Mutating a minibinder against Ammonifex gamma-glutamylcyclotransferase

The starting design was a 77-residue helical minibinder that lay with its first and third helices against gamma-glutamylcyclotransferase from Ammonifex. All structures and binding effects described here were computed, not measured.

Target sequence: MEALVFAYGFFMQNRSSHGALRGSRFLGRGKVKGLGLWAVTPRLVGAVREPEGELYGEVYAVDRLTLDFLDRLQGNGKLFRRELFPVMMEDGKELQAWVYLWLHRRSTCKATGEGSI

Starting binder: SIIEILKELLEAVEEEIPDEDFQPEAPKFEAALTKAEKRIENATSEDYKAAKEEFFKIFDKAVDFIIKAIEEYEKQQ

Co-folded model of the target and the binder:
């Protein structure tokens, strides 16, 4: 069984953690309404709910082992937690994909920036 | 690196949270994670399972540490 994952930040192509998605099928780029990027640190972003926000990223089809691995890398559901969102793909299709949302307040751990793009 | 998220969070604790109970511990976790990751990369087939088990033990402790640091920082805001 495959799951769809919406990758942003370090998991996108040519970024430092993209290797966790290596071997998974790239489906395209898209956006998620109602989410924005929050600067958790100066270099790390996390998705948070923002009614007027749009979050841009990439969608991958991943197997169960890869999904379990991503869950662990995201802090075992303690730092981020995945939730399903409709993703508006560039080709006009809408897909349901998992998005890892930052679980803590935007002002945590010196996260002083605005996460929206 | 597969642990880039934790490394960024640990660096933030070290550099941005002034709490003396947390700030000096962050680089120790980062060093331990880096060493454990290298052990996995260099592991023989016989050592690989043990290297992975040690890595995730350290990883889970680092996550708990980061959460505690975040929670204490939030109390001070």
């Amino acid at each position: 069984m495959e799951a769809l994952v919406f990758a942003y930040g370090f998991f996108m192509q040519n970024r430092s953690s993209h290797g966790a998605l290596r071997g998974s099928r790239f489906l395209g780029r898209g956006k998620v309404k109602g989410l924005g990027l929050w600067a958790v640190t100066p270099r790390l972003v996390g998705a948070v709910r923002e009614p007027e926000g749009e979050l841009y990223g990439e969608v991958y089809a991943v197997d169960r082992l890869t999904l379990d691995f991503l869950d662990r890398l995201q802090g075992n559901g303690k730092l981020f937690r995945r939730e399903l969102f409709p993703v508006m793909m560039e080709d006009g299709k809408e897909l349901q994909a998992w998005v890892y949302l930052w679980l803590h307040r935007r002002s945590t751990c010196k996260a002083t920036g605005e996460g929206s793009i | 690196s597969i642990i880039e998220i934790l490394k960024e969070l640990l660096e933030a604790v070290e550099e941005e949270i002034p709490d003396e109970d947390f700030q000096p511990e962050a680089p120790k976790f980062e060093a331990a994670l880096t060493k454990a990751e290298k052990r996995i990369e260099n592991a023989t087939s016989e050592d690989y399972k043990a290297a992975k088990e040690e890595f995730f033990k350290i990883f889970d402790k680092a996550v708990d540490f980061i959460i505690k640091a975040i929670e204490e920082y939030e109390k001070q805001q």

From helix 1, binder I5 and L9 rested on a largely hydrophobic target patch including L44, L79 and W102, while binder E8 paired with target R43. Helix 3 ran across target F69, L73 and H104, with salt bridges to R72 and K78. This design was the first parent sequence. Mutations always refer to the binder.

1. The first mutant combined I to H at position 2, L to E at 9 and E to Y at 16. I2 had touched target L73, and L9 target L44, L79 and W102; E16 had no stable partner. The modelled interface deteriorated, with no reliable pose. Placing a charge in the hydrophobic patch was a likely cost.

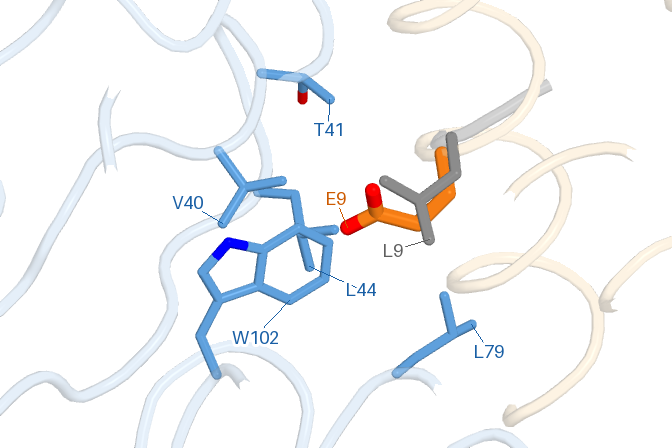
L to E at 9 near target L44, L79 and W102, with the old side chain gray, the new one orange and target residues blue. The close-ups each come from a single predicted structure, whose polar contacts are dashed; only those that persist from model to model count as bonds in the text.

2. Next came I to K at position 2, beside target L73, with E to Q at 11 and E to M at 16, both previously unengaged. This was expected to reduce affinity. K2 reached target F69 and M16 met T41 and P42, but binder S1 lost its backbone hydrogen bond to target S16, and binder E4 and E8 left target F10. Those losses perhaps outweighed the gains.

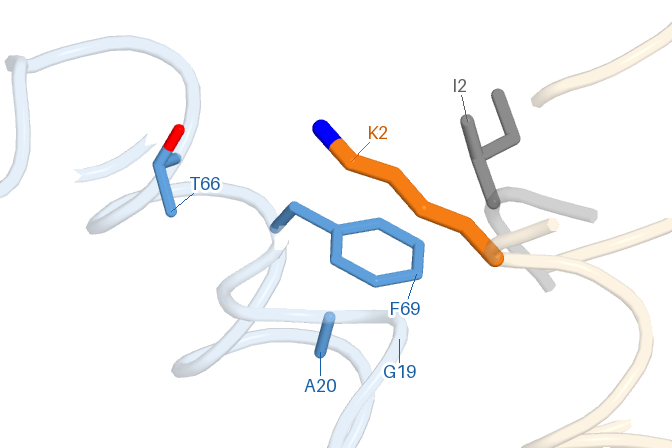
I to K at 2 near target A20 and F69.

3. L to I at position 9 and F to A at 56 altered residues resting on the hydrophobic patch and on target F69 and R72, respectively; I to Q at 17 lay outside the contacts. The modelled interface deteriorated sharply, and docking was uncertain. Losing the aromatic ring probably removed useful packing.

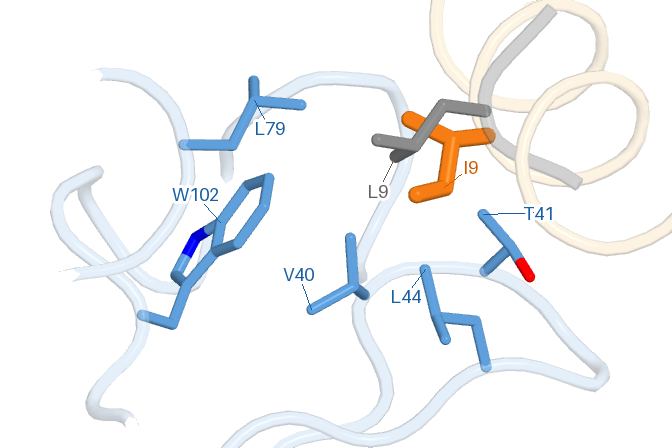
L to I at 9 near target L44, L79 and W102.

4. L to V at position 6 changed a residue grazing target L73 and L79, while V to P at 13 and E to D at 16 changed two without regular partners. Predicted affinity fell steeply, and no dependable pose emerged. Proline may have disrupted helix 1.

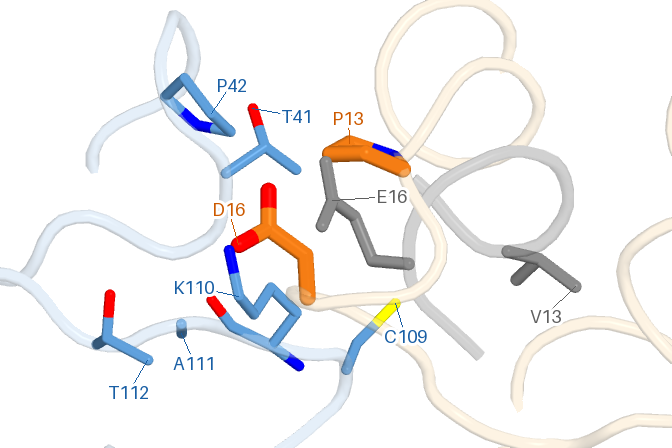
V to P at 13 and E to D at 16 near target T41 and P42.

5. E to Q at the unengaged position 11 accompanied A to G at 12, against target T41, and F to M at 56, against F69 and R72. The modelled interface was much poorer and its geometry uncertain. Glycine could have loosened the helix, and methionine lacks a flat packing face.

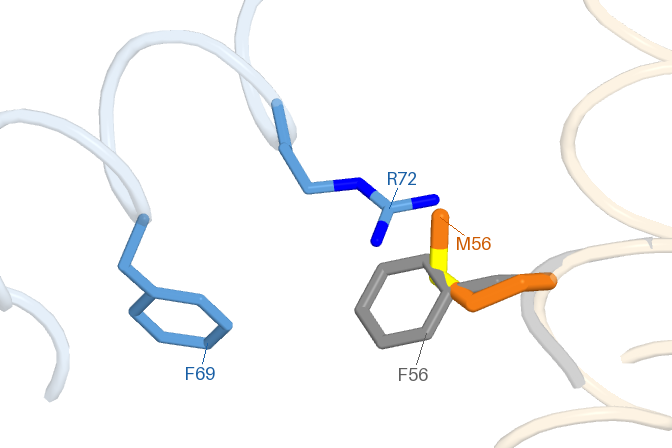
F to M at 56 near target F69 and R72.

6. E to D at position 8 shortened the partner of target R43, F10 and L44. Y to F at 73 and E to A at 74 affected light contacts with target T108 and with H104 and R105, respectively. Expected affinity declined, without a trustworthy pose. Aspartate may have reached R43 less easily.

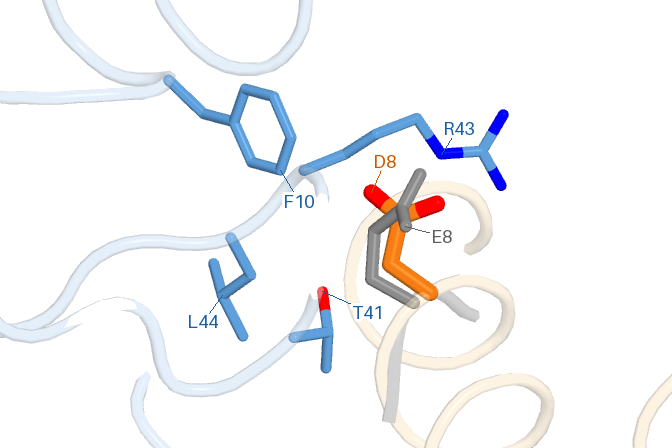
E to D at 8 near target F10, R43 and L44.

7. This mutant joined L to V at position 6, near target L73 and L79, E to S at the free position 11, and F to M at 56, on F69 and R72. The modelled interface deteriorated, leaving the placement unresolved. Smaller or more flexible side chains possibly packed less well.

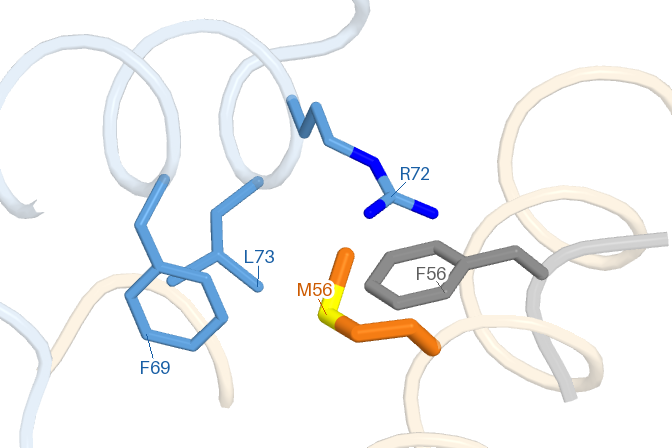
F to M at 56 near target F69, R72 and L73.

8. F to E at position 56 and D to H at 60 replaced two partners of target R72, and E to Y at 74 a residue brushing H104 and R105. A large loss of affinity was predicted, with no credible pose. Removing both the ring and the original salt bridge was a plausible cause.

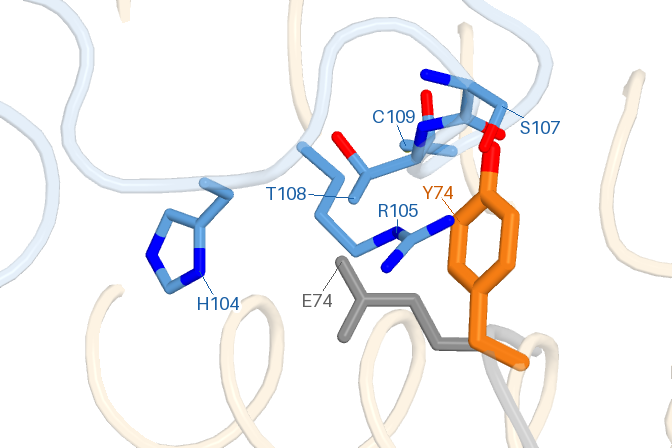
E to Y at 74 near target H104, R105 and T108.

9. The mutations were I to M at position 5, E to R at 16 and F to Y at 59. I5 had touched target F11, L44 and Q74, F59 had touched R72 and L73, and E16 was free. The modelled interface improved greatly, making this the parent sequence. M5 contacted target L44, Q74 and F80, Y59 hydrogen-bonded to the L73 backbone, and R16 skimmed P42 and G113. Methionine's reach and tyrosine's hydroxyl may both have helped.

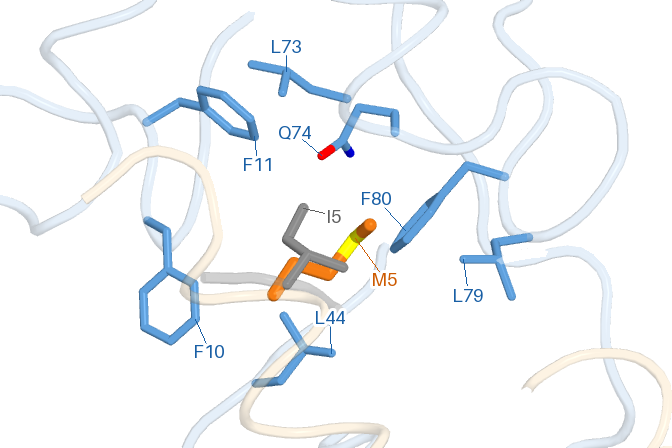
I to M at 5 near target L44, Q74 and F80.

10. E to A at position 4, Y to R at 59 and I to T at 70 changed the partners of target F10 and S16, of L73, and of W102 and H104, respectively. Expected affinity dropped heavily, and the pose was doubtful. Polar replacements at 59 and 70 probably suited those nonpolar contacts poorly.

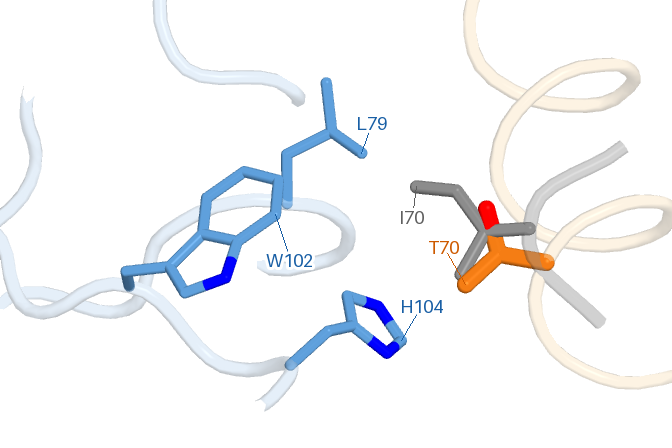
I to T at 70 near target W102 and H104.

11. M to K at position 5 came with R to K at 16 and E to M at 74. M5 had sat against target L44, Q74 and F80, R16 had grazed P42 and G113, and E74 had hydrogen-bonded to R105 and T108. The modelled interface deteriorated badly, with no settled pose. Burying lysine and removing the glutamate's hydrogen bonds were both possible penalties.

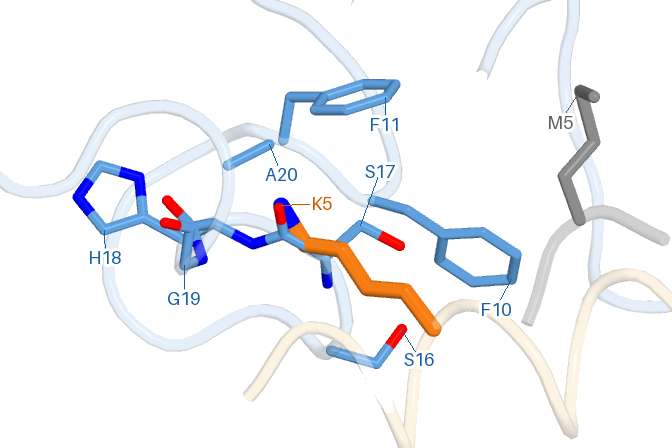
M to K at 5 near target F10, F11 and S16.

12. E to Q at position 8, D to R at 60 and D to S at 64 removed the acids paired with target R43, R72 and K78. This was expected to reduce affinity severely, and no convincing pose was found. Charge complementarity probably mattered, especially with arginine now facing arginine.

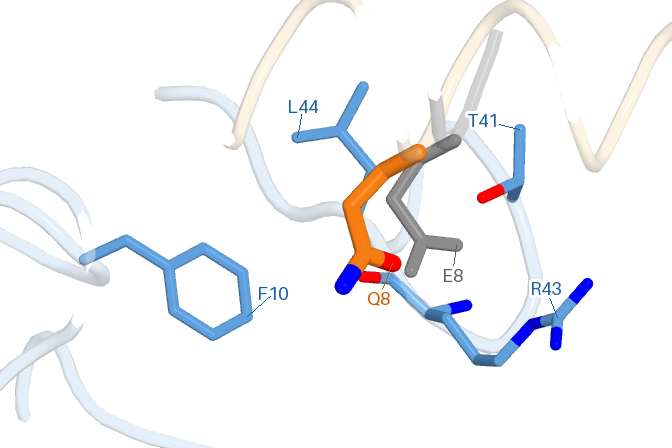
E to Q at 8 near target T41 and R43.

13. V to I at the unengaged position 13 joined D to E at 60, paired with target R72, and Y to I at 73, resting on T108. The modelled interface improved, and the mutant became the parent sequence. E60 kept the salt bridge and both isoleucines brushed target I117, while binder L9 lost target L79. These small shifts did not clearly explain the gain.

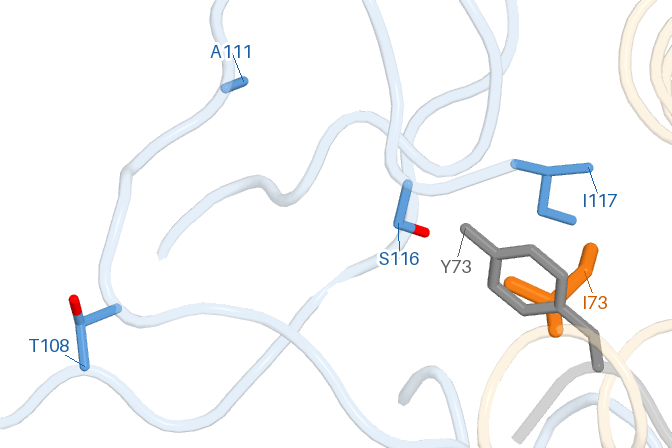
Y to I at 73 near target T108 and I117.

14. I to L at position 2, E to S at 4 and I to V at 67 altered contacts with target F69 and L73, with F10 and S16, and with K78, respectively. The combination was expected to enhance affinity and was carried forward. L2 kept both partners, S4 kept F10, and V67 added L79, perhaps reflecting a snugger fit.

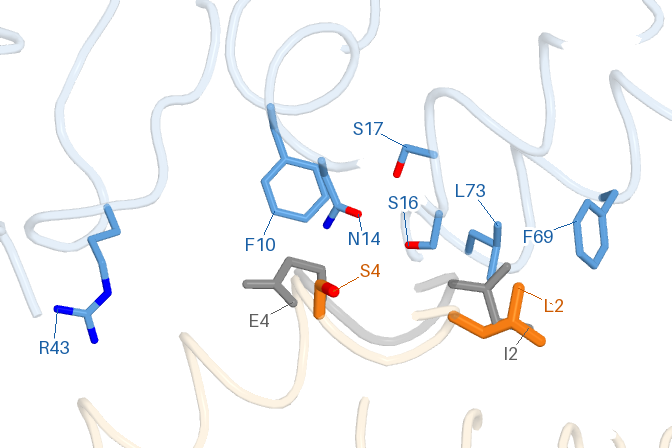
I to L at 2 and E to S at 4 near target F10, F69 and L73.

15. E to S at position 11 and R to N at 16 accompanied K to A at the free position 75. By now E11 paired with target R43, and R16 hydrogen-bonded to the G115 and I117 backbones. The modelled interface held roughly level, so the parent sequence stayed. Those bonds disappeared, suggesting they were dispensable.

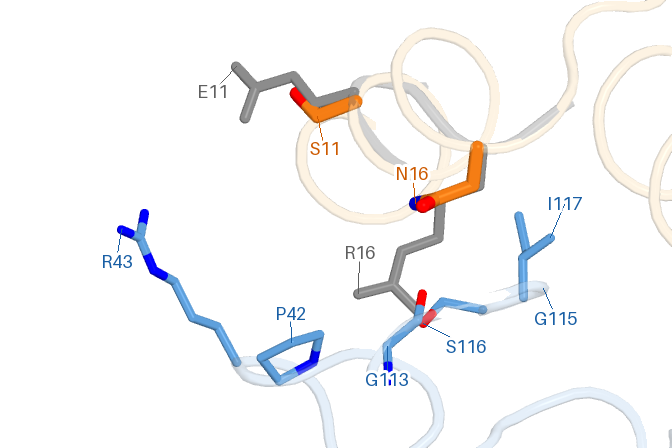
E to S at 11 and R to N at 16 near target R43, G115 and I117.

16. E to F at position 8, F to H at 56 and E to D at 74 changed the partners of target T41 and R43, of F69 and R72, and of R105. Predicted affinity was essentially unchanged, and the mutant was not kept. F8 lay against target F10, R43 and L44, H56 preserved the ring contacts, and binder E60 gained a salt bridge to target K78. These may have offset lost bonds to T41, R43 and R105 and lost I117 contacts.

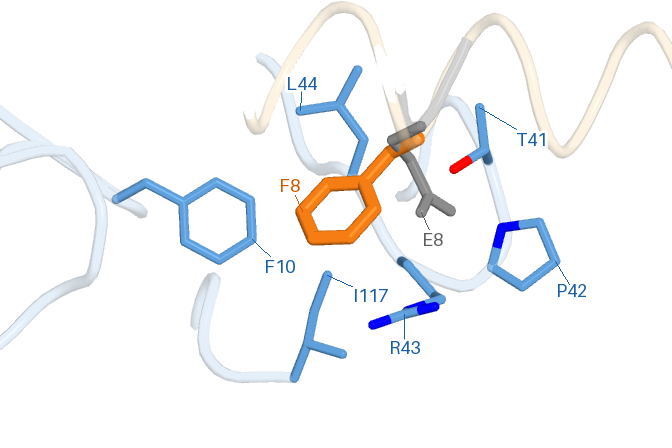
E to F at 8 near target F10, R43 and L44.

17. E to Y at position 8, beside target T41 and R43, came with Y to G at 59, on L73, and Q to S at 77, grazing S107 and S116. The modelled interface deteriorated markedly. Y8 packed much as phenylalanine had and S77 hydrogen-bonded to target R105, but G59 made no lasting contact and binder L2 also left target L73. Losing Y59 was the likeliest cause.

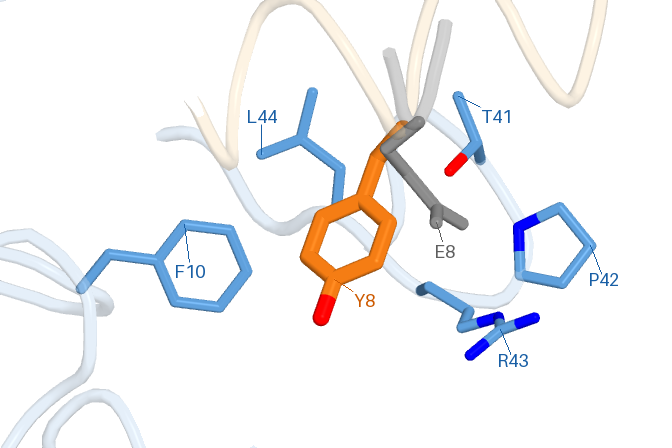
E to Y at 8 near target F10, R43 and L44.

18. L to Y at position 2, D to E at 64 and I to F at 70 enlarged the partners of target F69 and L73, of K78, and of W102, H104 and I117. Expected affinity fell. Y2 added target G19 and A20 and E64 kept its salt bridge, but F70 traded I117 for T108. Binder R16 and I73 also lost interactions with target I117, possibly displaced by the added bulk.

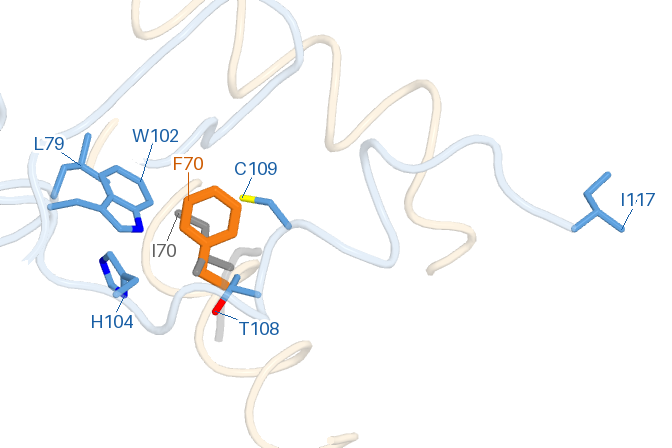
I to F at 70 near target W102, H104, T108 and I117.

19. S to N at position 1 and Q to W at 77 changed light contacts with target S16 and with S107 and S116; M to L at 5 lay against L44, Q74 and F80. The modelled interface deteriorated. L5 kept those partners, N1 made a backbone hydrogen bond with S16, and W77 met R105. Several I117 contacts vanished, although similar losses had been tolerated in mutant 16, leaving the cause unclear.

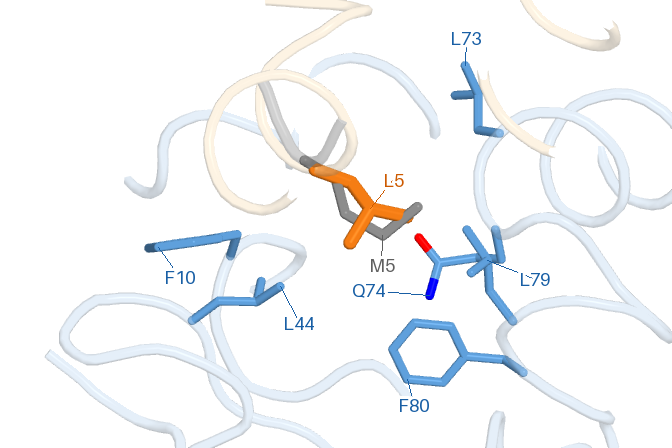
M to L at 5 near target L44, Q74 and F80.

The best design was mutant 14, carrying the mutations of mutants 9, 13 and 14. Its modelled interface was confidently placed and far better than the starting one.

Final binder: SLISMLKELLEAIEERIPDEDFQPEAPKFEAALTKAEKRIENATSEDYKAAKEEFFKIYEKAVDFIVKAIEEIEKQQ

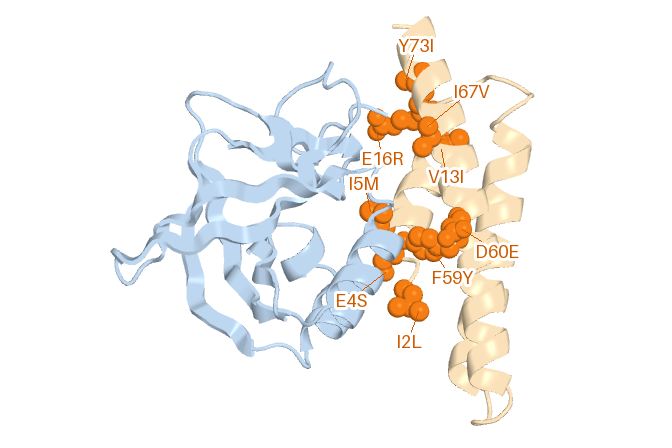
The final complex, with the target pale blue, the binder pale orange and side chains differing from the start as orange spheres.

Since mutations always came in threes, individual preferences remained inferences. The predictions favored nonpolar binder residues at 2, 5 and 9 against target F69, L73, F80 and L44, notably methionine at 5 and leucine at 9. Along helix 3 they favored a ring at 56 against target F69 and R72, tyrosine at 59 bonding to the L73 backbone, and aliphatic residues at 63, 67 and 70 over K78, L79 and W102. Acids suited binder positions 60 and 64, opposite target R72 and K78, and 74, beside R105. Position 8 accepted glutamate or phenylalanine beside target R43, and the polar bonds from 11 and 16 appeared optional. The predictions disfavored charges in the hydrophobic patch, proline or glycine in the contacting helices, stripping the rings at 56 or 59, and removing the acids together.